# Mutating a nanobody against a bacterial DUF5678 protein

The target was a DUF5678 domain-containing protein from bacteria.

Target sequence: MKAIDMTPIIKKYPGYFVALSYDRKEVLGKGHTPEEALEEANKKGYKDPILTKIPNENRSYLLCSRLNSHT

Starting nanobody, numbered sequentially along the chain: QVQLQESGGGLVQAGGSLRLSCAASGRTIVIDRMGWFRQAPGKEREFVAAVYYTDDGIYNADSVKGRFTISRDNAKNTVSLQMNSLKPEDTAVYYCAALVRESYPGLYRYYWGQGTQVTVSS

Predicted complex (target, then binder):
């Protein structure tokens, strides 16, 4: 199975942590913190998801954070 | 690629104290945060405490606030959890956890220790 198209996820969860299956085919959880996303995945029986932080779609915030975007 | 070693668990009477330690090792690791989760029998694993490596921020679950103190050793990738005023409901397997940045930007994984048993007798 090929990796999921991330475009719908990027639009739906800007600024969130999203928990994905190892093959990146399924969204297992989400949250404002990685702990929250992990907890949702764990409740569904997935103990070791891959986590990713979805960038904010608001490009003006990212541009305003120029050299300070690393966190 | 990250290895976590826990120590310090054991049996203690209610009202007593224990100190857990966890050392992280591994090739070229970038740790975002490190801390502790616990799992009591028949319950889901729950967050206990973490320290954020970017600003040394400390976060505790409400159930342990004021009783547990997480700290970081500046010279090493080591965190400790001082557990005071222990109650029987603190009985659980305590897992050290590290949220590690993967080489691909924006990806993170939790790495886990084997767990250490803490038993608080009344």
């Amino acid at each position: 199975m090929k990796a999921i198209d991330m475009t719908p996820i990027i639009k739906k969860y800007p600024g969130y942590f999203v928990a994905l299956s190892y093959d990146r085919k399924e969204v297992l959880g989400k949250g404002h913190t990685p702990e929250e996303a992990l907890e949702e995945a764990n409740k569904k029986g997935y103990k070791d998801p891959i986590l990713t932080k979805i960038p904010n779609e608001n490009r003006s915030y990212l541009l305003c954070s120029r050299l300070n975007s690393h966190t | 690629q990250v290895q976590l070693q826990e120590s310090g668990g054991g049996l203690v009477q209610a009202g007593g104290s224990l100190r857990l330690s966890c050392a992280a090792s591994g090739r070229t690791i970038v740790i975002d945060r490190m801390g502790w989760f616990r799992q009591a029998p028949g319950k889901e694993r729950e967050f206990v405490a973490a320290v954020y490596y970017t600003d040394d921020g400390i976060y505790n679950a409400d159930s342990v606030k004021g009783r547990f103190t997480i700290s970081r050793d500046n010279a090493k990738n080591t965190v400790s959890l001082q557990m005071n005023s222990l109650k029987p409901e603190d009985t659980a397997v305590y897992y050290c956890a590290a949220l590690v940045r993967e080489s691909y930007p924006g990806l993170y994984r939790y790495y886990w220790g084997q767990g250490t048993q803490v038993t608080v007798s009344s």

Nothing was measured in a lab: the structures came from a prediction model, and its assessment of each interface decided the outcome.

## CDR3 and the target's strand

Design 1 combined G57S in CDR2 with G106D, L107I and Y110R in CDR3, and gave a large predicted loss against the starting nanobody, the first running best. Before the mutations, the backbone of binder Gly106 hydrogen-bonded to target Thr52, and binder Leu107 lay against Ile50 on the same target strand. Binder Tyr110 covered target Pro34, Leu38 and Leu51, while binder Gly57 had no steady partner. The model could not place the variant confidently. Two new charges at contact positions were a plausible cause, but no single mutation could be blamed.

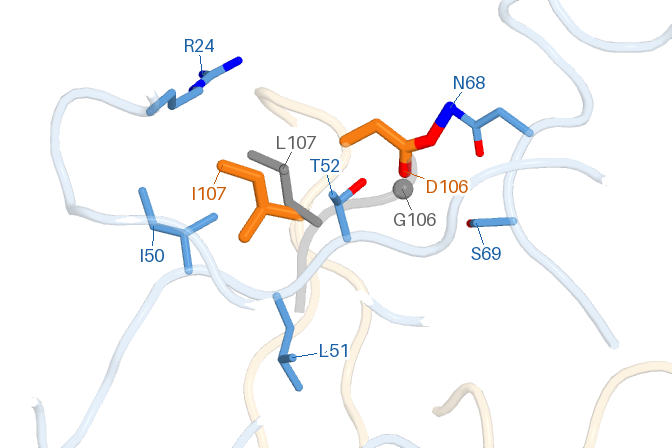
G106D and L107I near target Ile50, Leu51 and Thr52, with old side chains in gray, new ones in orange and target residues in blue. These views use one predicted model apiece and draw its polar contacts as dashes; only those that persist from model to model count as bonds in the text.

Design 2 made Y108S and Y110F in CDR3 and scored far below the running best. Binder Tyr108 had held target Leu51 in two ways, through a hydrogen bond between their backbones and through packing. Serine could in principle keep that bond, but offered much less surface, whereas phenylalanine at 110 lacked only a hydroxyl. Losing the ring at 108 seemed the likelier problem, though no reliable complex emerged to check this.

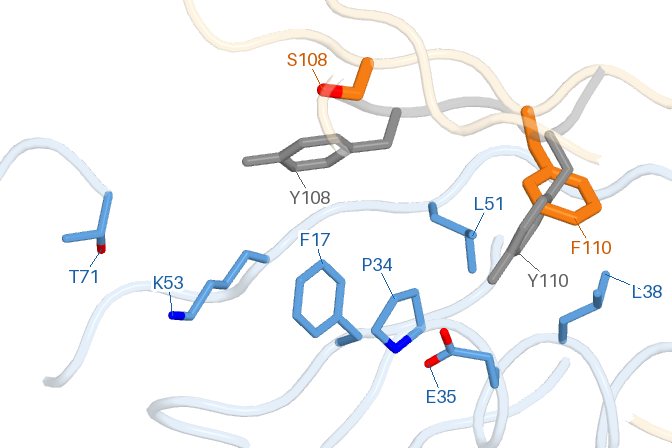
Y108S and Y110F, overlaid on the earlier pose, near target Pro34, Leu38 and Leu51.

Design 3 carried R33K in CDR1, Y52D in CDR2, and Y108T and R109Y in CDR3, a set computed to be strongly unfavorable. Binder Arg33 had rested on target Pro34. Binder Tyr52 had only grazed target Glu35, as binder Arg109 had grazed target Tyr22 and Ile50. The variant's placement was uncertain. Removing the ring at 108 again, or bringing an aspartate near the target's acidic Glu35, could each have contributed.

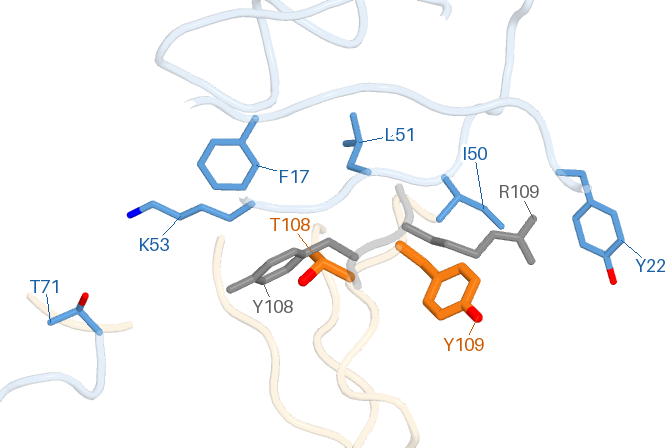
Y108T and R109Y on the earlier pose, with target Tyr22, Ile50 and Leu51.

## The patch around target Pro34

Design 4 made R33L alone in CDR1 and was less likely to bind, by the model. Binder Arg33 had met Pro34 in a target helix, and leucine might seem a fair match for that nonpolar ring, yet no dependable pose was found. Arginine's reach, or its positive charge near target Glu35, probably mattered as well.

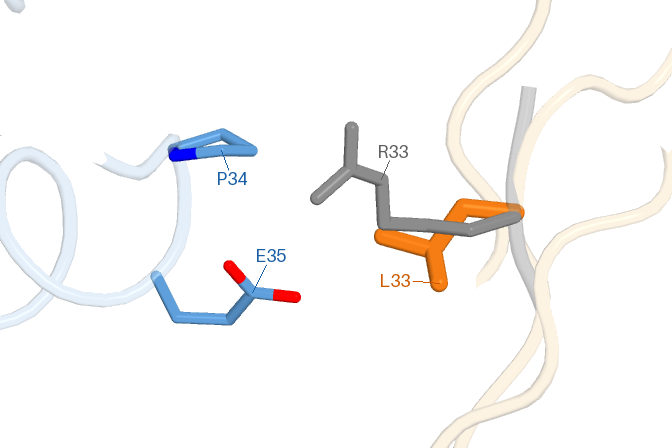
R33L on the earlier pose, beside target Pro34 and Glu35.

Design 5 tried R33V at the same position, and the modelled interaction got weaker than in the running best. The model could not settle on an arrangement, so valine's contacts were unknown. Two shorter, uncharged replacements had now lost ground, suggesting that nonpolar surface beside target Pro34 was not enough.

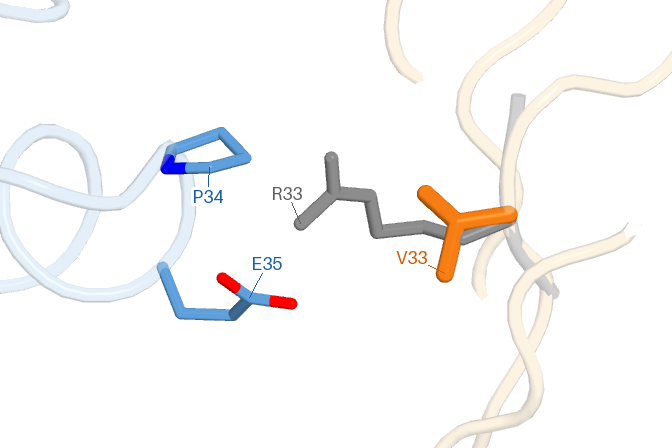
R33V superimposed on the earlier pose, with target Pro34 and Glu35.

Design 6 made Y110R alone in CDR3 and produced a large predicted loss. The ring of binder Tyr110 had spanned Pro34 and Leu38 on the target's helix and Leu51 on its strand. With arginine, the nanobody had no well-defined placement. A flexible, charged side chain presumably suited this hydrophobic patch poorly, since burying a charge costs favorable interactions with water. This mutation could have been enough to account for design 1.

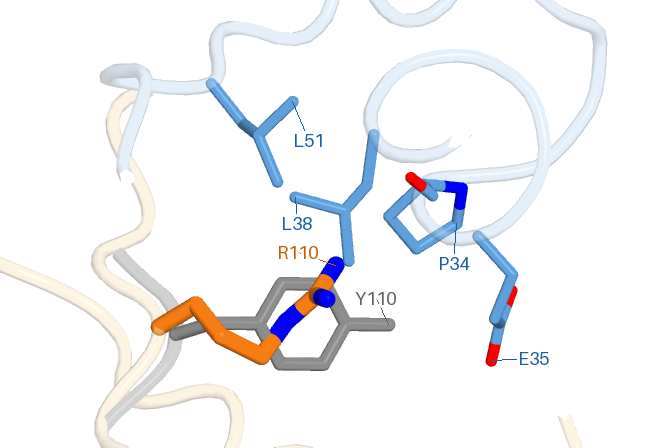
Y110R on the earlier pose, facing target Pro34, Glu35, Leu38 and Leu51.

## CDR3 across the strand and helix

Design 7 paired G106P with L107N in CDR3 and scored far below the running best. The original binder residues had supplied a backbone hydrogen bond to target Thr52 and packing against target Ile50. Proline restricts the backbone and lacks an amide hydrogen, while asparagine offers less nonpolar surface than leucine. Either could have unsettled the loop, but the predicted complex was too uncertain to tell.

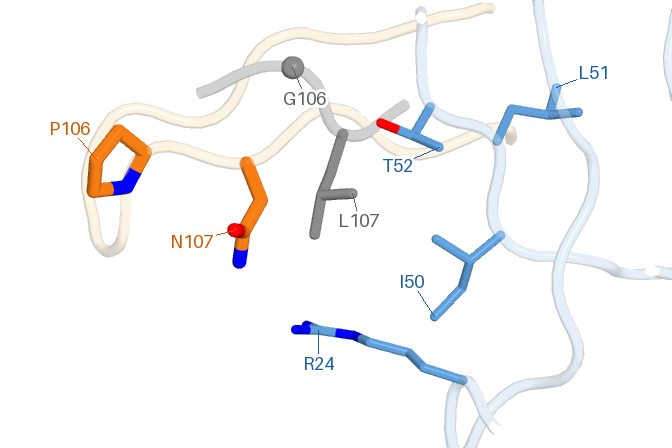
G106P and L107N on the earlier pose, along target Ile50, Leu51 and Thr52.

Design 8 introduced R101I, L107Y, Y108F and Y110A, all in CDR3, and the modelled interaction became much weaker. Binder Arg101 had made no lasting contact, but the other three positions had together covered target Ile50, Leu51, Pro34 and Leu38. No trustworthy pose remained. Alanine at 110 would have left much of the hydrophobic patch bare, a reasonable explanation that could not be separated from the other mutations.

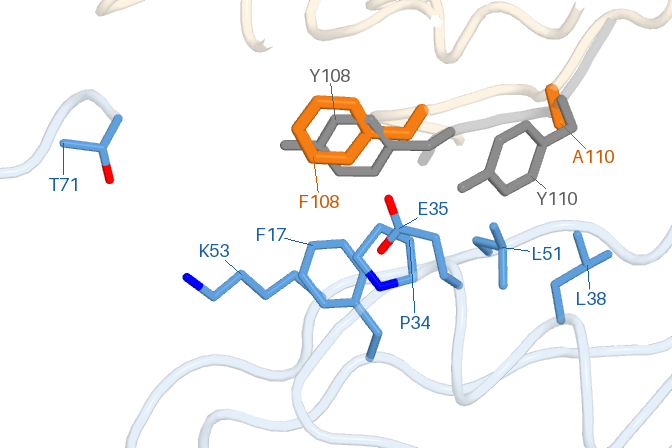
Y108F and Y110A, laid onto the earlier pose, near target Pro34, Leu38 and Leu51.

Design 9 joined Y52H in CDR2 to Y110F in CDR3 and gave a predicted gain, becoming the running best. Binder His52 lost the tyrosine's marginal touch on target Glu35. Binder Phe110 kept the contacts with target Pro34, Leu38 and Leu51 and added one with Glu35. A ring without the hydroxyl may have fitted the patch more closely, although the gain belonged to the pair. The result also pointed toward Y108S as the trouble in design 2.

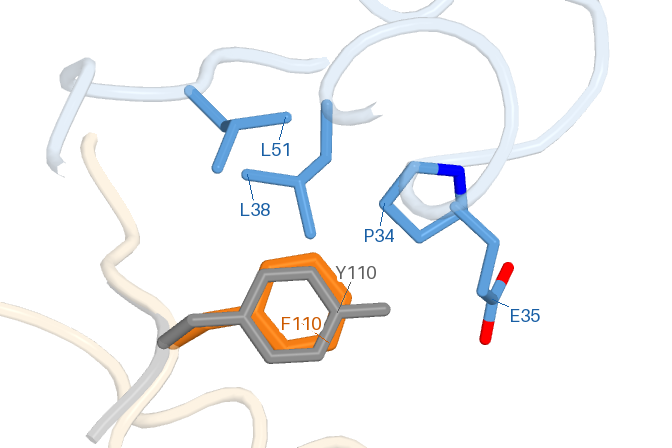
Y110F among target Pro34, Glu35, Leu38 and Leu51.

## Around target Arg24 and Glu35

Design 10 added Y104E in CDR3, which was computed to be favorable. Binder Tyr104 had only brushed Arg24 in a target loop, whereas Glu104 formed a salt bridge with it. As this was the only mutation, the new charge pairing was the likely source of the gain. The running best now carried Y52H, Y104E and Y110F.

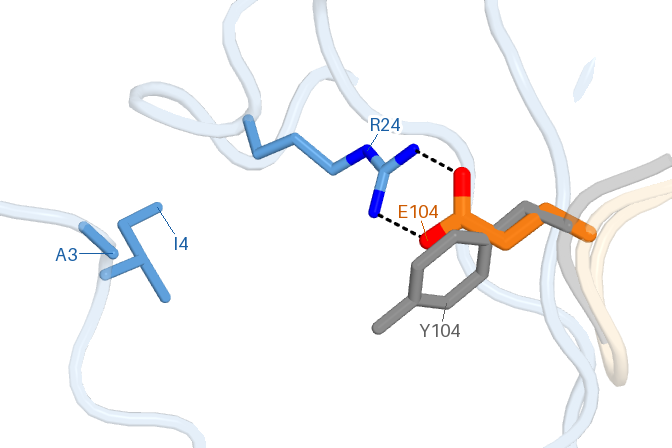
Y104E with target Arg24, Ala3 and Ile4.

Design 11 combined R33L in CDR1 with G106A, L107A and R109K in CDR3, and was far less likely to bind, by the model. In the running best, binder Arg33 by now formed a salt bridge with target Glu35 besides touching Pro34, and binder Arg109 leaned on target Tyr22. Binder Gly106 and Leu107 still met target Thr52 and Ile50. The variant could not be placed reliably. R33L had already been unfavorable alone, and trimming position 107 to a methyl group may have added to the cost.

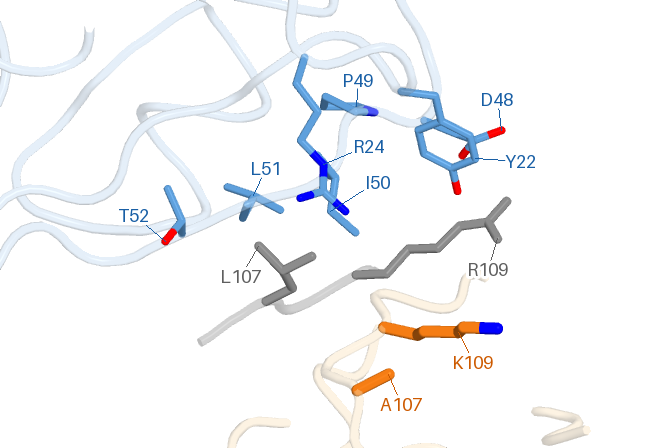
L107A and R109K on the earlier pose, near target Tyr22, Asp48 and Ile50.

Design 12 made R33S in CDR1 and the reversion H52Y in CDR2, for a large predicted loss. Binder His52 had no steady contact to lose, whereas serine at 33 could neither supply a charge for target Glu35 nor offer much surface to Pro34. The variant's pose was unresolved, but the result fitted the earlier losses at position 33. The reversion may also have played a part.

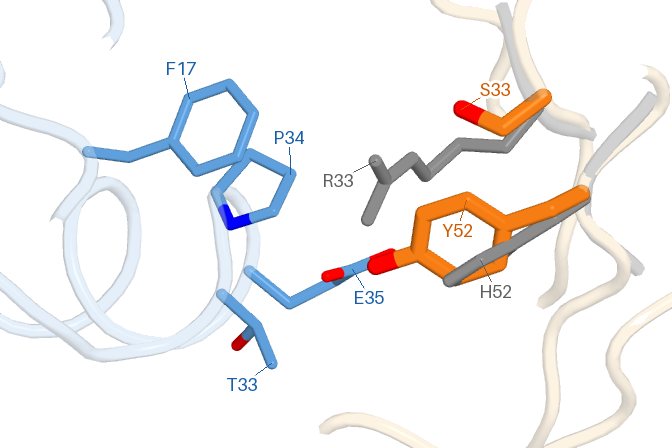
R33S and H52Y on the earlier pose, beside target Thr33, Pro34 and Glu35.

## Along target Ile50, Thr52 and Lys53

Design 13 made L107M alone in CDR3 and scored about level with the running best, so it was not kept. Binder Met107 preserved the packing against target Ile50 and also reached Thr52. The longer, flexible side chain appeared to be accommodated, but its extra contact brought no clear predicted benefit.

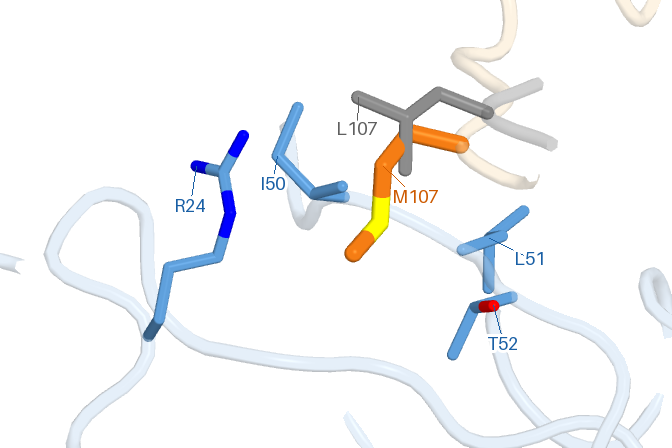
L107M beside target Ile50, Leu51 and Thr52.

Design 14 introduced A50P in CDR2 and L107P in CDR3, and the modelled interaction got much weaker. Binder Ala50 had scarcely reached target Glu35, while binder Leu107 had lain against target Ile50. No convincing complex was predicted. Proline at 107 might have distorted the neighboring backbone bond between binder Tyr108 and target Leu51, and proline at 50 might have strained the nanobody's own fold.

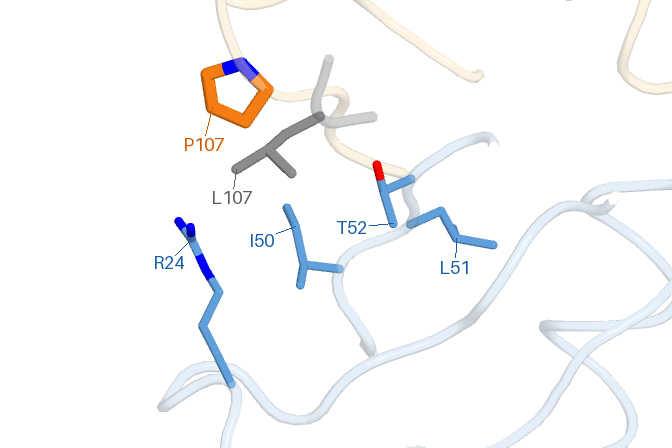
L107P on the earlier pose, with target Ile50, Leu51 and Thr52.

Design 15 paired L107Q with the reversion F110Y in CDR3 and left the modelled interaction essentially unchanged, so the running best stood. Binder Gln107 still packed against target Ile50, suggesting that a long polar side chain could serve there. Binder Tyr110 kept the hydrophobic patch but lost contact with target Glu35, and binder Arg33 lost its salt bridge to that residue. Meanwhile, binder Gly106 traded its hydrogen bond with target Thr52 for one to the backbone of target Lys53, which binder Tyr108 now also touched. These changes may have offset one another.

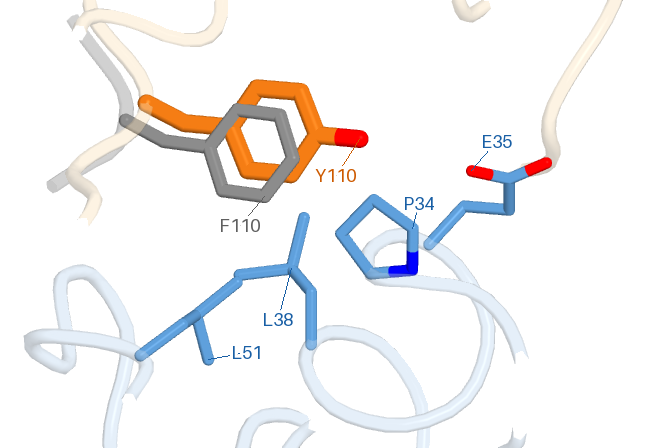
F110Y with target Pro34, Glu35, Leu38 and Leu51.

Design 16 made E102L, S103D, G106N and L107M in CDR3, scored above the running best and replaced it. Binder Asn106 retained the backbone hydrogen bond to target Thr52, and its side chain added hydrogen bonds to Thr52 and the backbone of target Lys53. Binder Met107 lay against target Ile50 and Thr52, and the unchanged binder Leu99 gained contact with target Leu51. Binder Glu102 had skimmed target Ile50, but neither Leu102 nor Asp103 engaged the target steadily. Since L107M alone had made little difference, the asparagine's bonds were a plausible explanation, though no design isolated them.

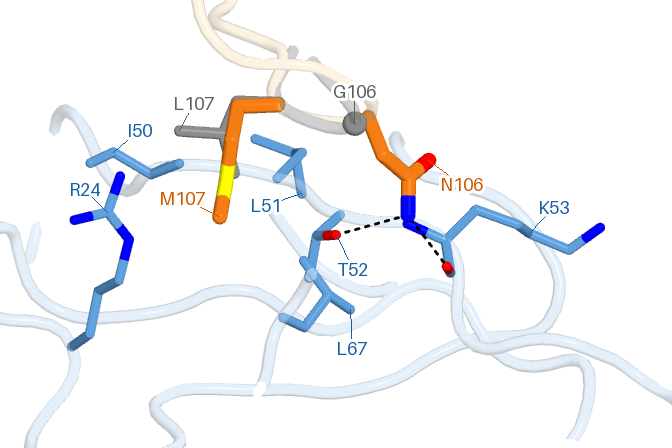
G106N and L107M along target Ile50, Thr52 and Lys53.

## The whole interface

Design 16 was the best overall, carrying Y52H, E102L, S103D, Y104E, G106N, L107M and Y110F. It scored far above the starting nanobody, and its interface was predicted with moderate confidence.

Final sequence: QVQLQESGGGLVQAGGSLRLSCAASGRTIVIDRMGWFRQAPGKEREFVAAVHYTDDGIYNADSVKGRFTISRDNAKNTVSLQMNSLKPEDTAVYYCAALVRLDEPNMYRFYWGQGTQVTVSS

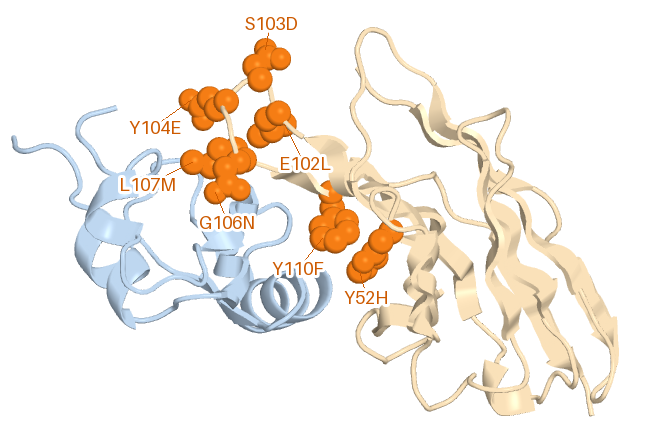
The final complex, with the target in pale blue, the binder in pale orange and side chains that differ from the start as orange spheres.

The predictions favored an aromatic ring at binder position 110, either phenylalanine or tyrosine, over target Pro34, Leu38 and Leu51, with binder Leu99 alongside. They also favored keeping binder Tyr108 against target Leu51, although it was only ever replaced together with other residues. Along that strand, binder position 107 accepted leucine, methionine or, in one combination, glutamine against target Ile50. Asparagine at binder position 106 supplied extra hydrogen bonds in the best design.

Around this core, the model favored complementary charges: binder Arg33 by target Glu35, and binder Glu104 by target Arg24. Binder Arg109 also formed a salt bridge with target Asp48 in the final complex. The binder's framework residues Phe37, Phe47 and Trp112 covered target Glu35 and Leu38, and its Arg45 hydrogen-bonded to target Asn42, but none of these four was varied.

The predictions argued most directly against arginine at binder position 110 and shorter, uncharged residues at 33. On the weaker evidence of combined mutations, they also discouraged small side chains at 108 or 110 and proline at 106 or 107.